Side-chain replacements in a minibinder against a Deferribacter CheW-like domain

A lone histidine, set between a leucine and a valine on a β-strand, marks the site examined here on a CheW-like domain-containing protein from Deferribacter. The binder was a 91-residue miniprotein that faced this site with two helices. All structures and binding outcomes below were computed, and none was measured.

Target sequence: MKALMFKVADVLFLVDLKDLLHVSLYEEYDPKEDIKILDLSNFLEGTVNKKYILFITDDKKYVGVISDEIYDILEYNEYKSFEKDERKLNFLKGVVDYNNSLLYLIDAEKLIEVAYEKDHVN

Starting binder sequence: MKKKKLMKFLLEKLLKSLSKAKSIDEARIFIMVWLHRMAKMFGVKYEYYEFYIDGKIIYTVYLELGEGETLKLIVFKDKGKIKFKLYKEKQ

Each variant was built on and compared with the reference, meaning the best design up to that point. Replacements were always made in the binder.

(1) Phe30Tyr/Val33Asn/His36Glu altered three residues of the second helix. Phe30 had rested on target Val23 and Leu25, Val33 on target Leu20, His22 and Val23, and His36 on target Leu17. This form of the binder was predicted to grip the target far less tightly. No reliable bound arrangement emerged. Adding polar groups against a largely nonpolar surface was probably costly, although the three effects could not be separated.

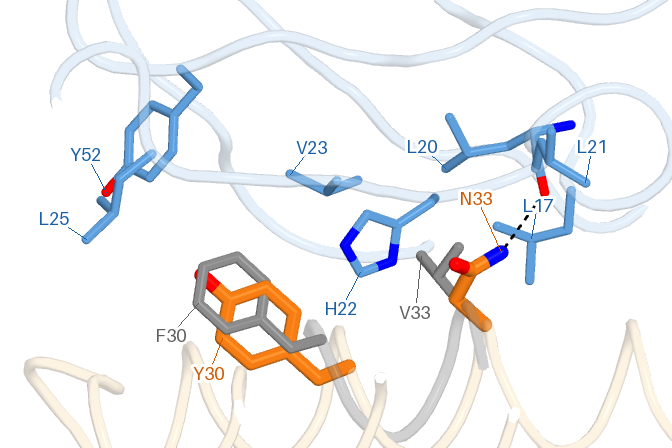
Val33Asn and Phe30Tyr near target Leu20, His22, Val23 and Leu25, with old side chains in gray, new ones in orange and target residues in blue. Only one of the repeated predictions is pictured each time, with dashes for its possible hydrogen bonds; the text follows the consensus of the predictions, so the two can differ.

(2) Arg37Leu replaced an arginine that hydrogen-bonded to the target backbone at Lys18 and Leu20, lay against target Leu21 and formed a salt bridge with target Asp59. With this replacement, predicted recognition of the target deteriorated sharply. Leucine kept only the Leu21 contact, and binder Val33 lost touch with target His22. The likely cause was loss of the guanidinium group, which can donate several hydrogen bonds while pairing with a carboxylate.

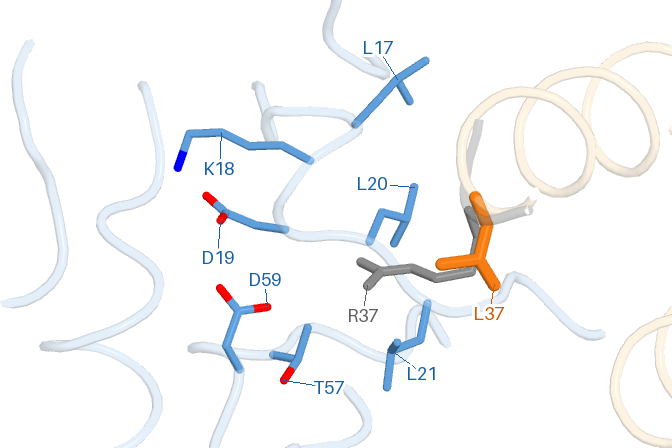
Arg37Leu beside target Lys18, Leu20, Leu21 and Asp59.

(3) Phe30Leu/Arg37Ala/Lys40Phe changed the same phenylalanine and arginine, together with a lysine that touched target Lys18 and paired with target Asp59. The computed outcome for engagement of the target was a large loss. Leu30 reached target Val23 but not Leu25, Ala37 only grazed the surface, and Phe40 retained just the Lys18 contact. A new hydrogen bond from binder His36 to the target Leu17 backbone apparently could not offset the lost packing and polar bonds.

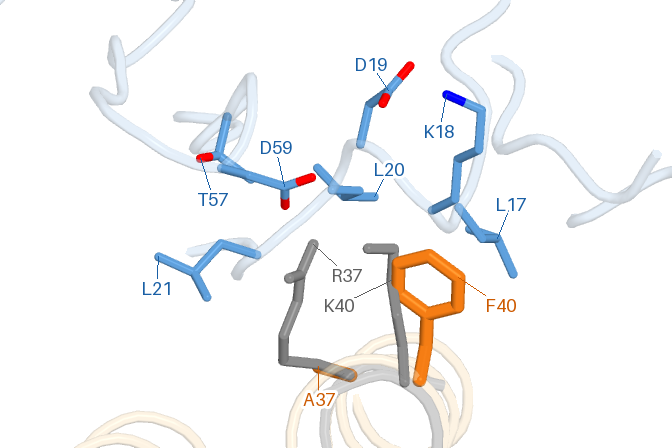
Arg37Ala and Lys40Phe near target Lys18, Leu20, Leu21 and Asp59.

(4) Phe30Glu/Arg37Ala/Met41Glu again removed the ring from target Val23 and Leu25 and the arginine from target Asp59, and replaced a methionine that brushed target Leu21. The resulting binder was expected to hold the target less tightly. Glu30 touched only Val23, while Ala37 and Glu41 lay on Leu21. Glu41 also brought negative charge close to Asp59, so repulsion may have added to the cost of the missing contacts.

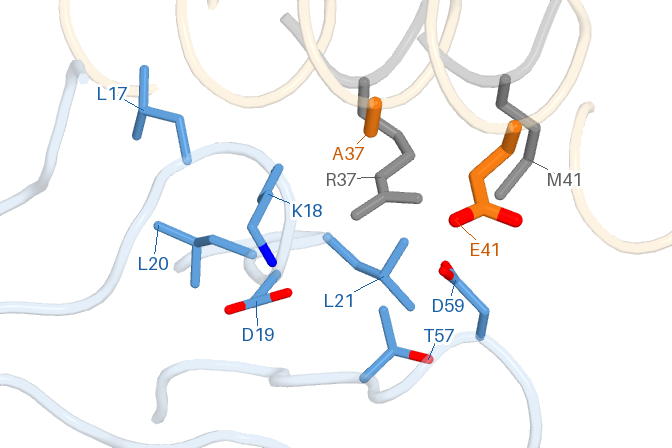
Arg37Ala and Met41Glu near target Leu21 and Asp59.

(5) Val33Arg exchanged the small branched residue nestled among target Leu20, His22 and Val23. Once it was made, modelled recognition deteriorated severely. The complex could not be positioned with confidence. A long, charged side chain presumably could neither fit this space nor remain solvated in it.

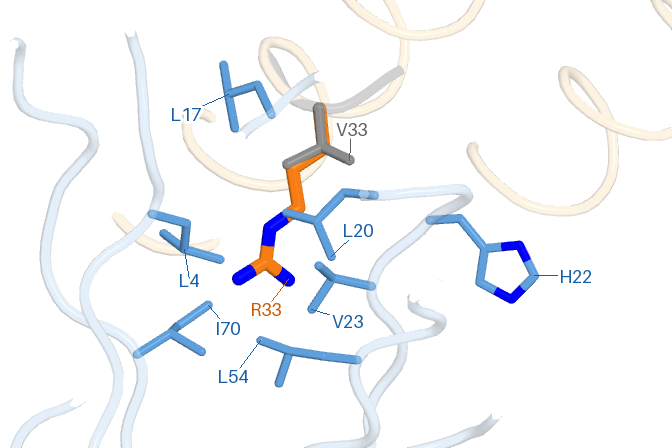
Val33Arg, laid onto the earlier design's pose, among target Leu20, His22 and Val23.

(6) Lys40His replaced the lysine that lay on target Lys18 and formed a salt bridge with target Asp59. The predicted outcome for engagement was an improvement, and this variant became the reference. His40 kept the Lys18 contact but gave up the salt bridge, so the contacts did not explain the gain. One possibility was that a mostly neutral side chain sat more comfortably beside the positive Lys18.

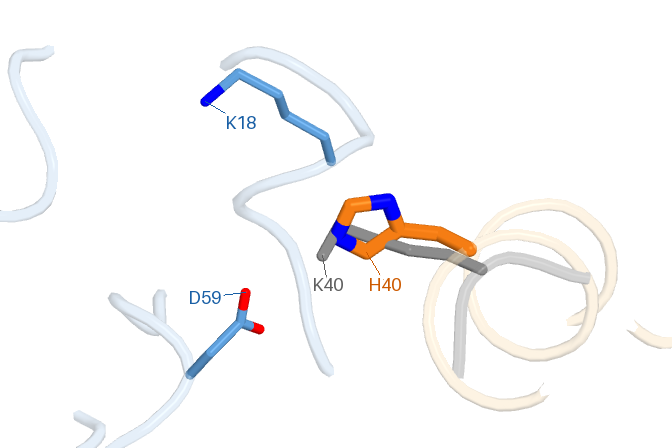
Lys40His beside target Lys18 and Asp59.

(7) Met41Gln altered a residue in marginal contact with target Leu21. The Met41Gln form was computed to grip the target about as tightly as the reference, and it was not retained. Glutamine made the same glancing contact, suggesting that this peripheral position contributed little.

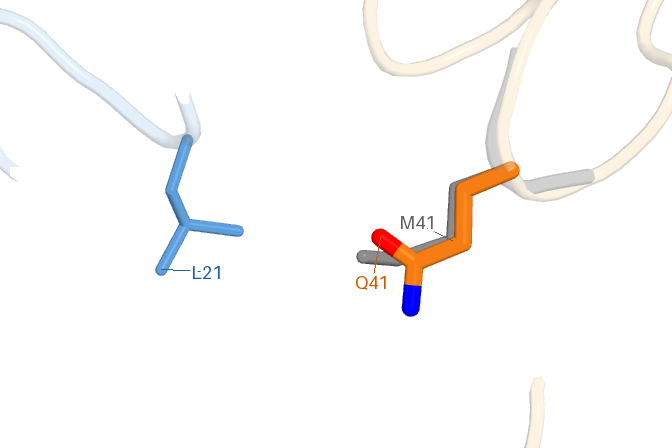
Met41Gln beside target Leu21.

(8) Phe30Val shortened the side chain that spanned target Val23 and Leu25. Predicted recognition fell steeply as a result. Val30 made no lasting target contact, and the binder lost its bonds from Ser17 to target Glu28 and from Lys22 to target Glu27, despite gaining hydrogen bonds elsewhere. Valine was probably too short to reach the hydrophobic patch that the ring had covered.

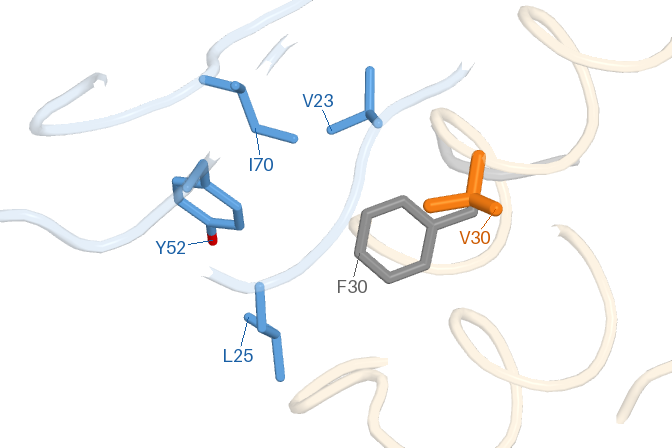
Phe30Val near target Val23, Leu25, Tyr52 and Ile70.

(9) Leu10Ile/Glu26Phe/Arg28Val changed a leucine resting on target Leu21, a glutamate hydrogen-bonded to target Tyr52 and an arginine paired with target Asp72. The modelled effect on engagement was a heavy loss. No trustworthy complex was obtained. Removal of two polar links, or crowding by the new ring, could have been responsible, but neither was isolated.

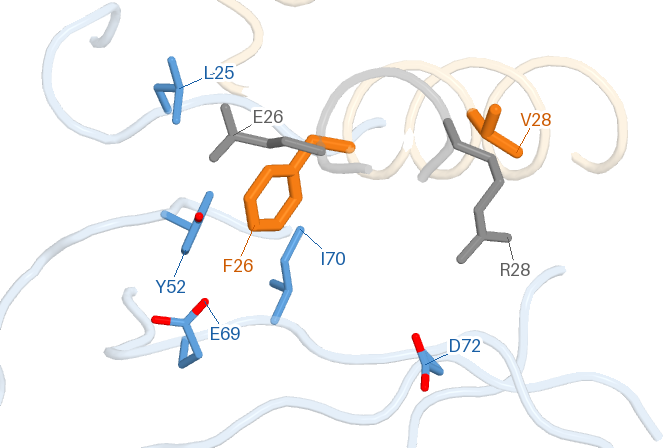
Glu26Phe and Arg28Val near target Tyr52, Ile70 and Asp72.

(10) Glu26Leu replaced only the glutamate that bonded to and lay against target Tyr52. This form was expected to hold the target about as tightly as before, and the reference stood. Leu26 packed against target Tyr52 and Ile70, while binder Phe30 slipped off target Leu25 and binder Lys22 lost its salt bridge. The added nonpolar contact may have roughly balanced these losses and the missing hydrogen bond.

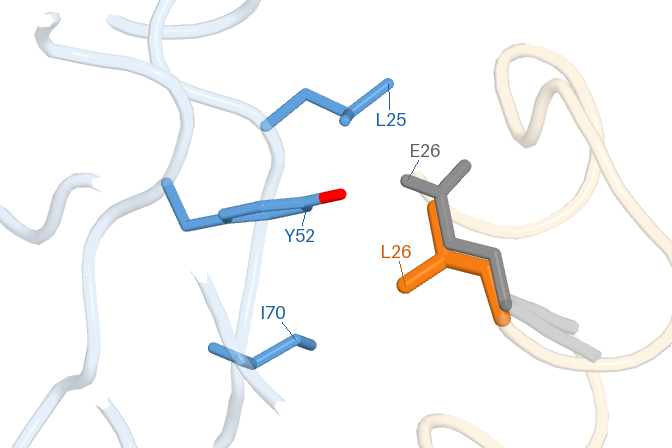
Glu26Leu near target Leu25, Tyr52 and Ile70.

(11) Glu26Asp/Phe30Tyr/Arg37Leu altered the partners of target Tyr52, of target Val23 and Leu25, and of target Asp59 and the nearby backbone. With these replacements, computed recognition deteriorated. Asp26 preserved the Tyr52 hydrogen bond, Tyr30 lay on target Val23 and Ser24, and Leu37 touched only target Leu21. Loss of the arginine was the likeliest cause, given variant 2, although the contacts did not explain the milder decline here.

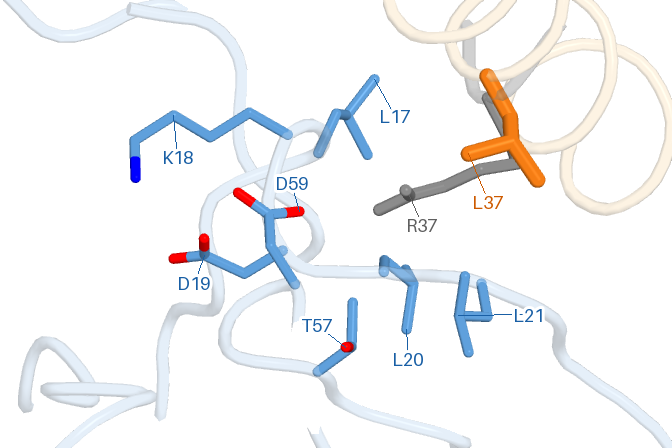
Arg37Leu near target Lys18, Leu20, Leu21 and Asp59.

(12) Lys13His/Ser17Met/Ala21Phe altered the first helix and the following loop. Lys13 had lain on target His22, Ser17 had hydrogen-bonded to target His22 and Glu28, and Ala21 had skimmed target Leu25. The predicted outcome for engagement was a loss. His13 formed hydrogen bonds to target His22, Ser24 and the Val23 backbone, Met17 rested on target Ser24, Leu25 and Glu28, and Phe21 met target Leu25. These additions may have been outweighed by loss of the serine's hydrogen bonds and of the salt bridge from binder Lys22 to target Glu27.

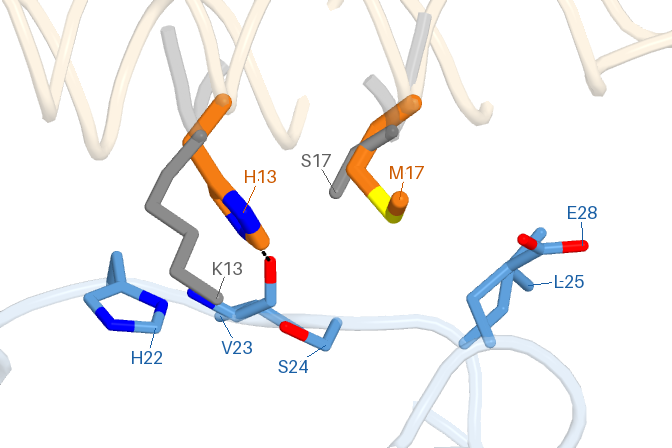
Ser17Met and Lys13His near target His22, Val23, Ser24, Leu25 and Glu28.

(13) Ser17Arg/Phe30Trp/His36Leu replaced the same serine, the ring on target Val23 and Leu25, and a histidine that in this reference touched target Leu17 and Lys18. The variant was modelled as gripping the target much less tightly. Its placement on the target was uncertain. Two enlarged side chains facing the same strand may have overfilled the interface, though no single replacement could be blamed.

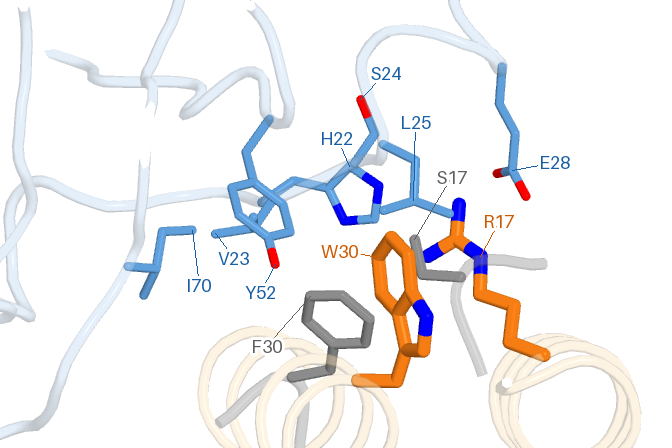
Phe30Trp and Ser17Arg near target His22, Val23, Leu25 and Glu28.

(14) Leu10Ile/Lys13Leu/His36Trp changed the residues lying on target Leu21, on target His22, and on target Leu17 and Lys18, respectively. Predicted recognition continued essentially unaltered, and the replacements were not kept. Ile10 drew back to a slight contact with Leu21, whereas Leu13 and Trp36 retained their predecessors' partners. These positions appeared to allow some latitude, at least in this combination.

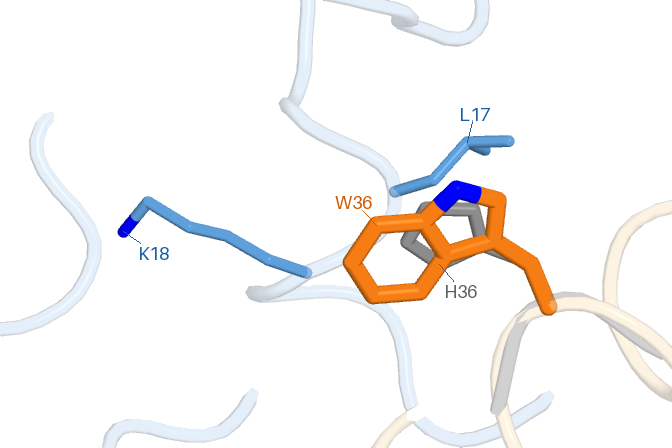
His36Trp beside target Leu17 and Lys18.

(15) Asp25His/Met32Glu/Gly66Pro replaced a methionine resting on target Ile73, along with a helix aspartate and a loop glycine that had no stable target contacts. The computed outcome for engagement was an improvement, and all three replacements passed into the reference. His25 hydrogen-bonded to the target Tyr71 backbone and lay against target Asp72, Glu32 stayed on Ile73, and Pro66 remained out of contact. Exchanging an acid for a hydrogen-bond donor near Asp72 plausibly helped, and proline may have stiffened its loop, but the credit could not be divided.

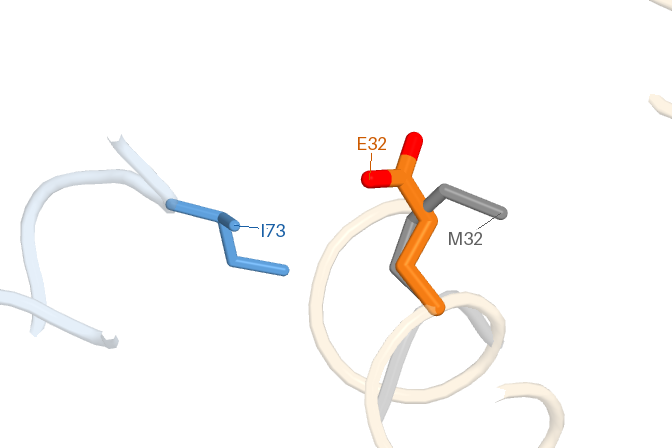
Met32Glu beside target Ile73.

(16) Met38Leu changed a second-helix residue with no persistent target contact. The Met38Leu form was expected to grip about as tightly as the reference, which was retained. Leu38 likewise stayed clear of the target. Binder His40 gained a hydrogen bond to target Asp59 while binder Arg37 lost one to the target Leu20 backbone, shifts that may have cancelled.

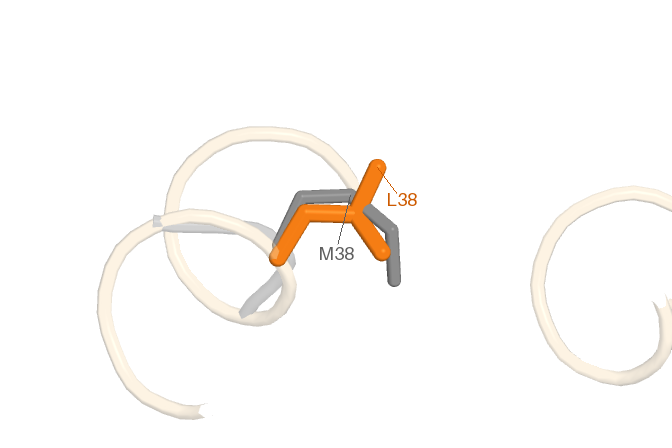
Met38Leu, with no target residue close enough to be drawn.

(17) His36Leu removed the ring lying on target Leu17 and Lys18. With this replacement alone, modelled recognition deteriorated. Leu36 touched only Leu17, although binder His40 gained a hydrogen bond to target Asp59. Together with the tryptophan of variant 14, this suggested that a flat ring covered the two target residues better than a branched aliphatic group.

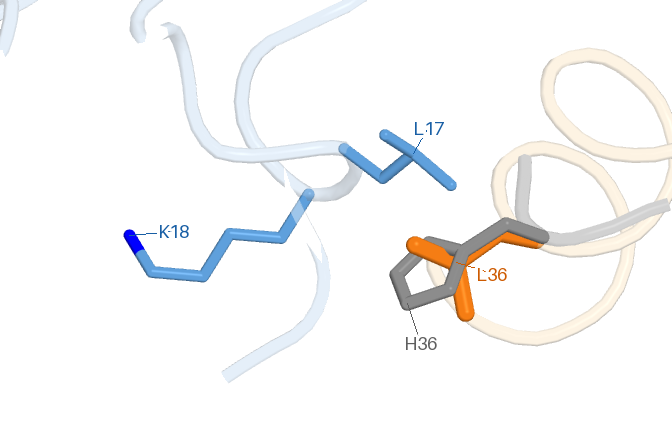
His36Leu beside target Leu17 and Lys18.

The best design overall was variant 15, which carried Asp25His/Met32Glu/Lys40His/Gly66Pro relative to the start. It was predicted to bind better than the starting design, through a confidently modelled interface.

Final binder sequence: MKKKKLMKFLLEKLLKSLSKAKSIHEARIFIEVWLHRMAHMFGVKYEYYEFYIDGKIIYTVYLELPEGETLKLIVFKDKGKIKFKLYKEKQ

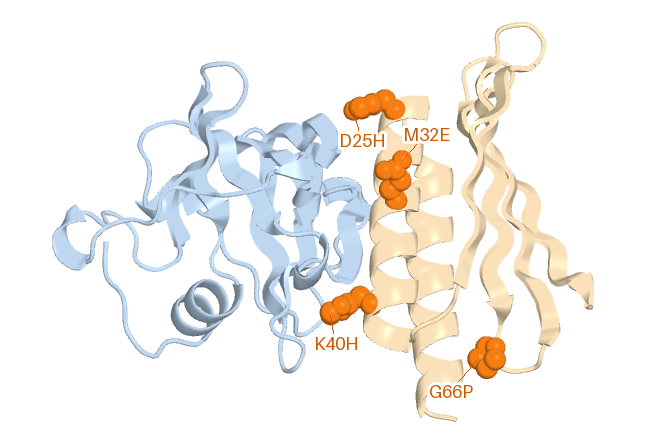
The whole final complex, with the target in pale blue, the binder in pale orange and the side chains that differ from the start as orange spheres.

The predictions favored a binder whose second helix carried the interface through three positions: phenylalanine at 30 to span target Val23 and Leu25, a compact nonpolar residue such as valine at 33 against target Leu20 and Val23, and arginine at 37 to link target Asp59 with the Lys18 and Leu20 backbone. Around these, they favored a ring at binder position 36 over target Leu17 and Lys18, and histidine rather than lysine at 40. Histidine at 25, beside target Tyr71 and Asp72, was favored as part of a set with Glu32 and Pro66. Binder Ser17 and Arg28, partners of target Glu28 and Asp72, seemed worth keeping, although they were changed only in combinations. Binder positions 26, 38 and 41 tolerated leucine, leucine and glutamine, respectively, without predicted benefit. The changes to avoid were shrinking Phe30, placing a long charged side chain at 33, removing Arg37, putting leucine at 36 and, less certainly, bringing an acid close to target Asp59.